Design review of a minibinder against a DUF3291 domain-containing protein

The starting design is an 87-residue helical minibinder that rests its third and fourth helices against a DUF3291 domain-containing protein from Pseudomonadota. All structures and binding outcomes here are predicted by computation, and none has been measured.

Target sequence: MKYHLAQLNIARFRLPQEHPDNKDFIDNLDRVNALAETQEGFVWRFTGEGNDAMDVQAFDDPNIASNMSLWTDLNALGAFVYRNKEHREIMRRRSSWFDKIDFYLVLWWVQAGHIPTLEEAKERLELLSKEGPTENAFTFKEPFPSPNESKVSPILDECA

Starting design: PTNAEILPALRELIGKKLKGELKNLPPEGLIEAAEEAKAKVTDEDAKEALDEVLDLLEIWKEDPSDQEILLAAYLLLRMAEEEQAAQ

On binder helix 3, E52 forms a salt bridge with target R83, and D55 pairs with target R88 and R92. Beside them, L56 lies against target Y82 and R88, and I59 against target R88 and R92. In the following loop, D63 pairs with target K100 and D66 hydrogen-bonds to target Y104. On helix 4, E68 hydrogen-bonds to target T139 and the backbone of F140 and K141, while Q67, I69, A72 and M79 meet target K141, M91, Y82 and R83, respectively.

1. D63E, in the binder loop, is predicted to bind far worse than the starting design. The aspartate pairs with target K100, whereas the glutamate design cannot be placed reliably on the target. The charge is unchanged, so the extra methylene may position it poorly, but the contacts do not establish a cause.

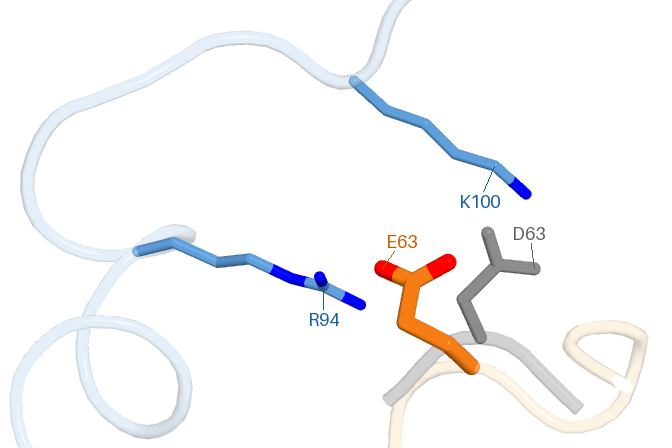
D63E laid onto the earlier pose near target R94 and K100, with the old side chain gray, the new one orange and target residues blue. Each close-up shows one of several predicted models, with close polar atoms joined by dashes; the discussion ignores those that don't recur across predictions.

2. L56K, on helix 3, is predicted to destabilize the complex severely. Leucine lies against target Y82 and R88, and with lysine no dependable binding arrangement emerges. The likely cost is trading a hydrophobic contact for a positive charge beside an arginine.

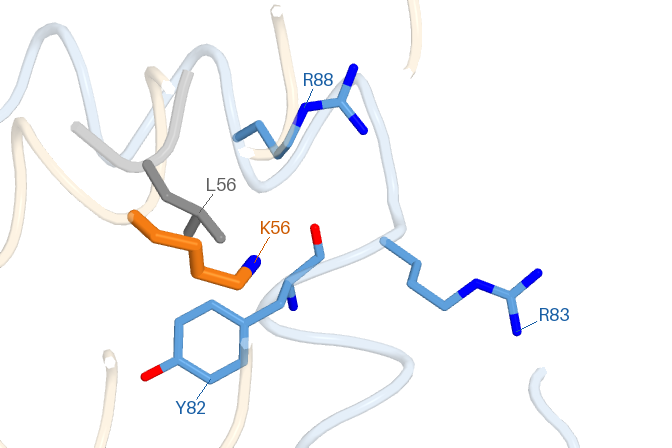
L56K with target Y82, R83 and R88.

3. E52G, also on helix 3, leaves predicted affinity about the same. Glycine gives up the salt bridge to target R83 and only grazes target R88, which suggests that the glutamate's contacts are dispensable. The starting design remains the running best.

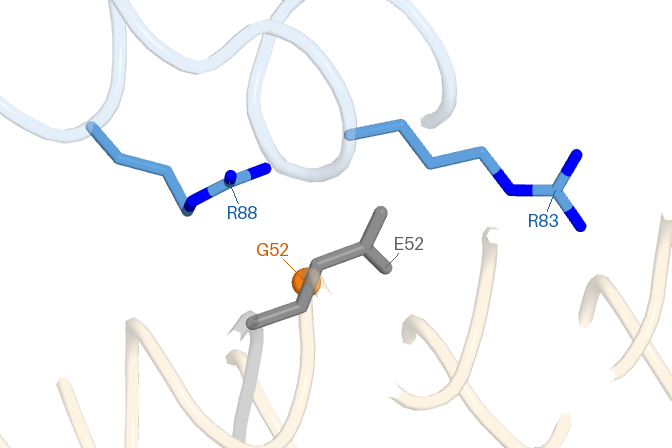
E52G beside target R83 and R88.

4. E12R, on helix 1, outperforms the starting design in silico. Neither residue keeps a consistent contact with the target, although binder L71 now reaches target I155. The charge reversal may act indirectly, in a way the local contacts do not explain. This design becomes the running best.

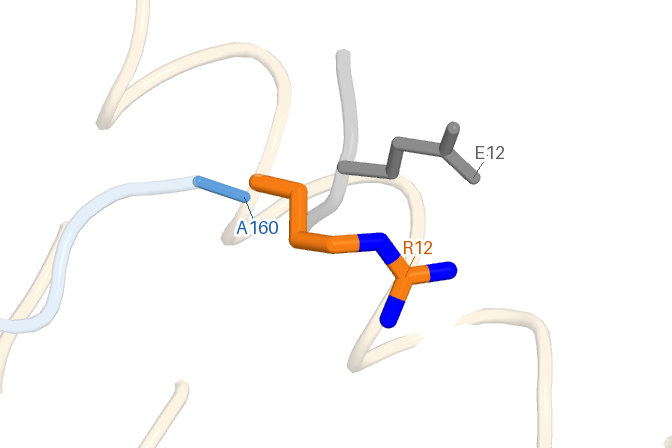
E12R shown with target A160.

5. With A72L, on helix 4, predicted affinity decreases sharply from the running best. Alanine sits against target Y82, and the leucine design finds no convincing placement. The branched side chain probably needs more room than the tyrosine ring allows.

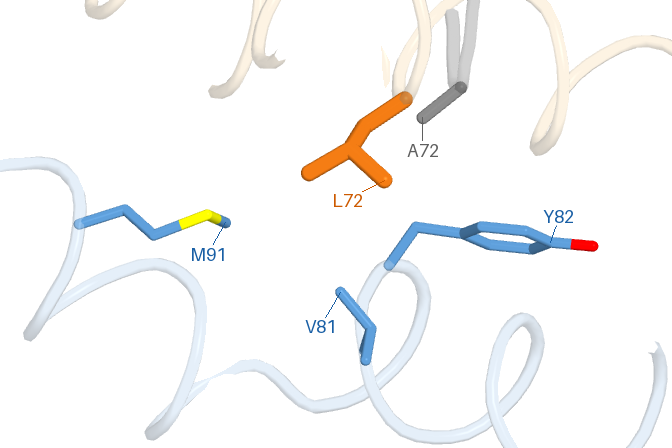
A72L with target V81, Y82 and M91.

6. E52Q underperforms the running best in silico. Glutamine still touches target R83 and R88, but the salt bridge to R83 now comes from binder E83. Binder L56 loses target Y82, D63 no longer rests on target K100, and E68 loses its hydrogen bond to the target K141 backbone. Since glycine is tolerated here, these wider shifts seem a better explanation than the missing charge.

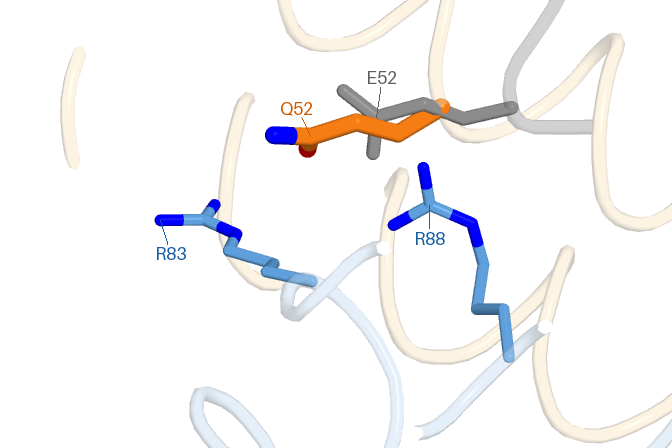
E52Q next to target R83 and R88.

7. A72G is predicted to stabilize the complex relative to the running best. Glycine hardly meets target Y82, but more of helix 4 engages: Y74 hydrogen-bonds to the target I155 backbone, L75 reaches target F140, and M79 meets target A79. Removing the methyl group may let the helix settle better, despite losing the D63 packing against target K100 and the E68 bond to target K141. The replacement is carried forward with E12R.

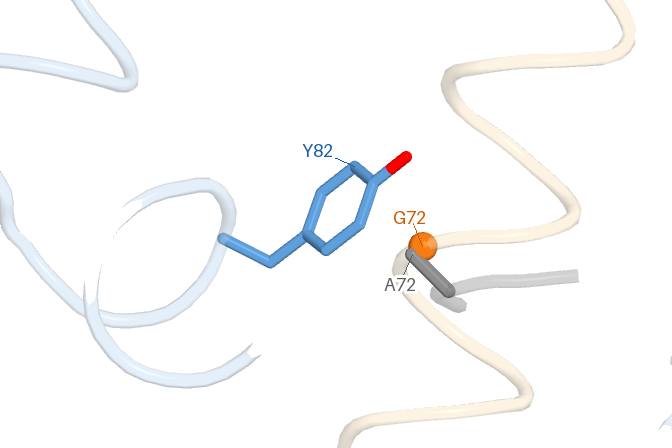
A72G beside target Y82.

8. I59E, on helix 3, is predicted to bind far worse than the new running best. Isoleucine lies along target R88 and R92, and glutamate forms salt bridges with both. However, binder D55 loses its bridge to R92, and both E52 and D55 lose packing against R88. This site appears to prefer a hydrophobic surface against the arginine stems to another acid competing for their charges.

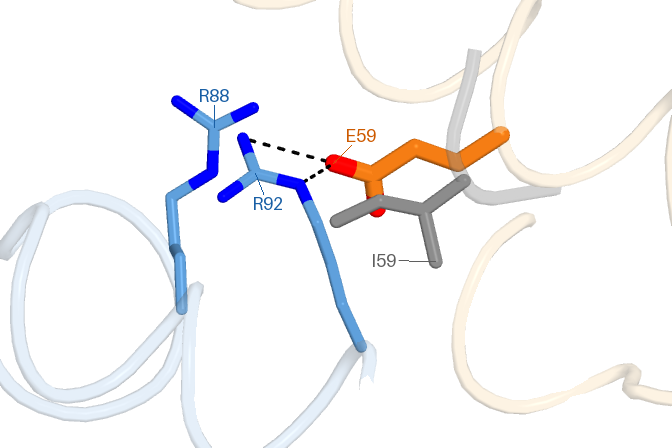
I59E with target R88 and R92.

9. R78Y, on helix 4, performs about as well as the running best in silico and is not kept. Arginine touches target I155, while tyrosine has no lasting target contact, so this interaction probably contributes little.

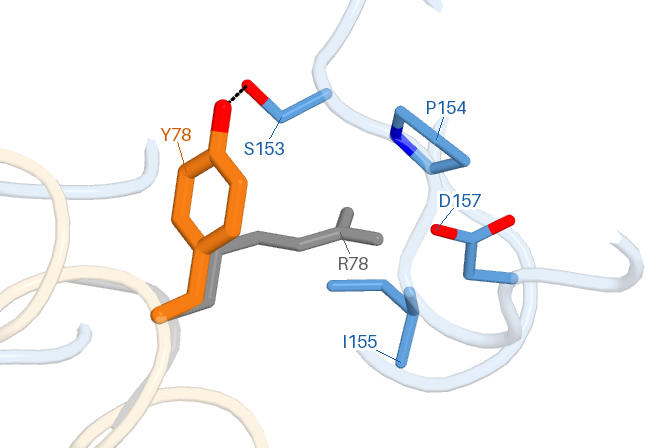
R78Y shown with target S153, P154, I155 and D157.

10. Predicted affinity decreases with D55E, on helix 3. Aspartate bridges target R88 and R92, whereas the longer glutamate pairs with target K85 and R88, and binder L56 comes away from target Y82. The shorter acid seems to place its charge better while preserving the neighboring packing.

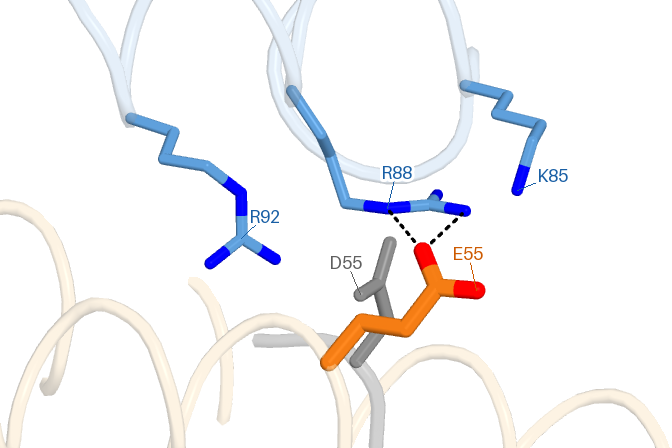
D55E among target K85, R88 and R92.

11. D63Q makes no appreciable difference to predicted binding, and the running best stands. The salt bridge to target K100 gives way to a hydrogen bond with the target M91 backbone. Binder L76 gains target Y82 as M79 loses target R83. Glutamine is about as long as glutamate, so length alone is unlikely to explain D63E, although the two are tested in different backgrounds.

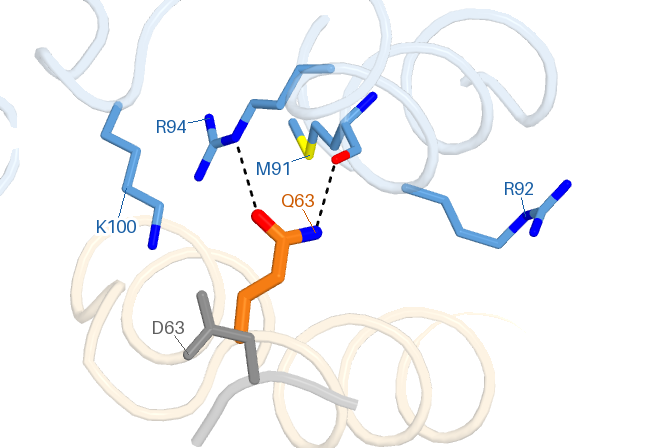
D63Q with target M91, R92, R94 and K100.

12. E52Y is roughly level with the running best in silico and is not carried forward. Tyrosine leans on target R83, without the salt bridge or the contact with target R88. Binder E68 gains target Y104 and L76 gains target Y82, while L18 and Y74 release target L156 and I155, respectively. These shifts may offset one another.

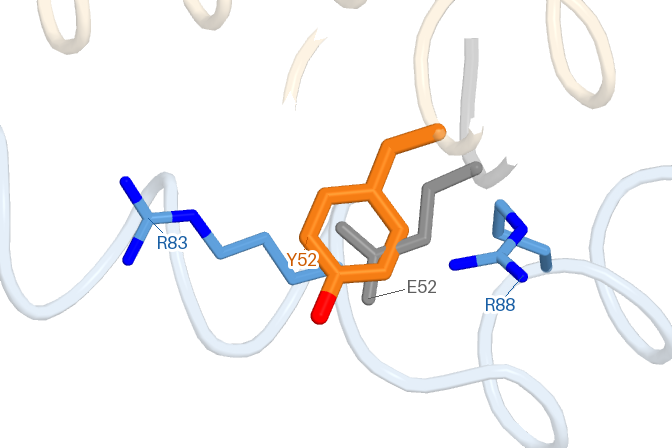
E52Y alongside target R83 and R88.

13. G72M is predicted to destabilize the complex greatly. Methionine touches more of the target than glycine does, lying against Y82 and F140, and the binder loop gains packing on target K100 and Y104. Yet the contacts that binder Y74, L75 and M79 gain with glycine all disappear. As with leucine, bulk here probably keeps helix 4 from seating well.

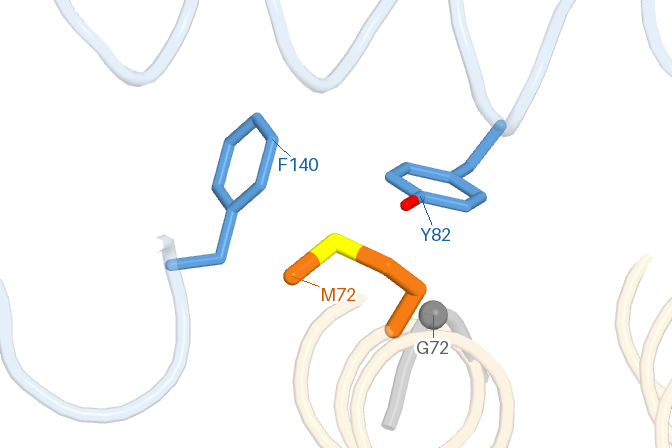
G72M with target Y82 and F140.

14. With L71A, on helix 4, predicted affinity increases greatly. Leucine touches target F140, K141 and I155, and alanine keeps only F140 and K141. Binder L18 and Y74 also let go of target L156 and I155. In exchange, D66 settles against target Y104, while E68 rests on target T139 and regains its bond to the K141 backbone. The smaller side chain plausibly improves the fit at the start of helix 4, and it joins the running best.

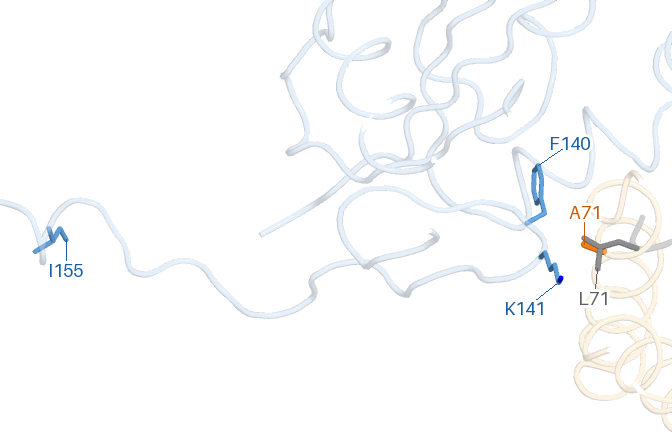
L71A with target F140, K141 and I155.

15. D63A is predicted to bind about as well as the running best and is not kept. In this background, aspartate pairs with target R94 and K100, while alanine only brushes R94. These salt bridges appear to bring little net benefit, perhaps because water competes for the charges.

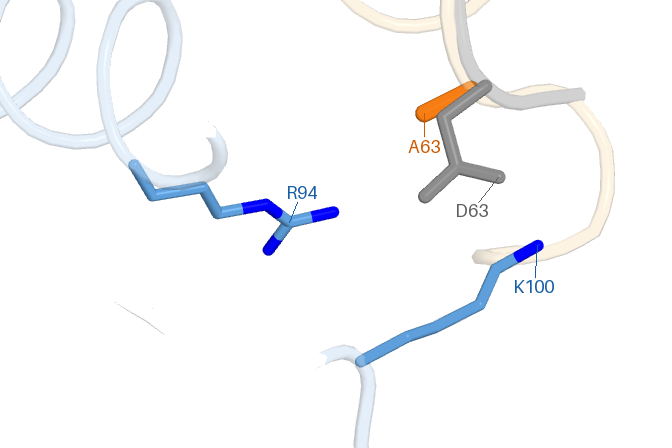
D63A near target R94 and K100.

The best design overall is design 14, which carries E12R, L71A and A72G. It is predicted to bind far better than the start, and its interface is modelled with confidence.

Final design: PTNAEILPALRRLIGKKLKGELKNLPPEGLIEAAEEAKAKVTDEDAKEALDEVLDLLEIWKEDPSDQEILAGAYLLLRMAEEEQAAQ

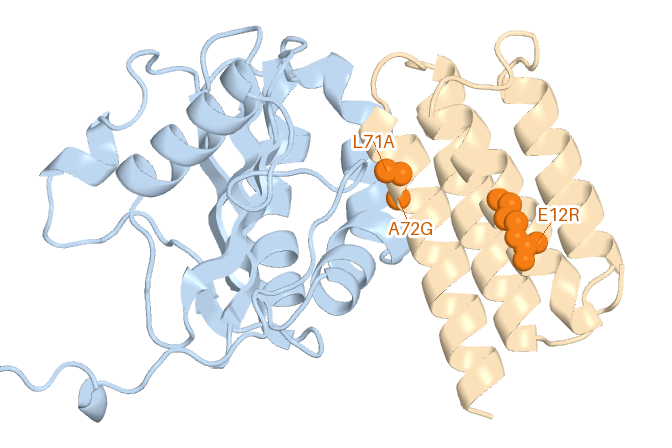
The final complex, with the target pale blue, the binder pale orange and the replacements E12R, L71A and A72G as orange spheres.

Against the target's basic patch, the predictions favor a mix of hydrophobic packing and well-placed charge. Binder L56 and I59 cover target Y82, R88, M91 and R92, and the short acid D55 pairs with both arginines. Lysine at 56 and glutamate at 55 or 59 are disfavored, even where new salt bridges form.

On helix 4, the predictions favor small residues facing target Y82 and F140: alanine at 71 and glycine at 72, with leucine or methionine at 72 strongly disfavored. Around them, binder D66 hydrogen-bonds to target Y104, E68 bonds to the target T139–K141 loop, and I69, L75, L76 and M79 supply hydrophobic contacts. None of these surrounding positions is varied, so their importance is inferred from the modelled structure.

Arginine is favored over glutamate at binder position 12, apparently indirectly. Positions 52 and 63 can lose their salt bridges at little predicted cost, though glutamine at 52 and glutamate at 63 are best avoided. Contacts with target I155 and L156 appear expendable, and the predictions favor leaving helix 4 room to seat over adding bulk to reach more of the target.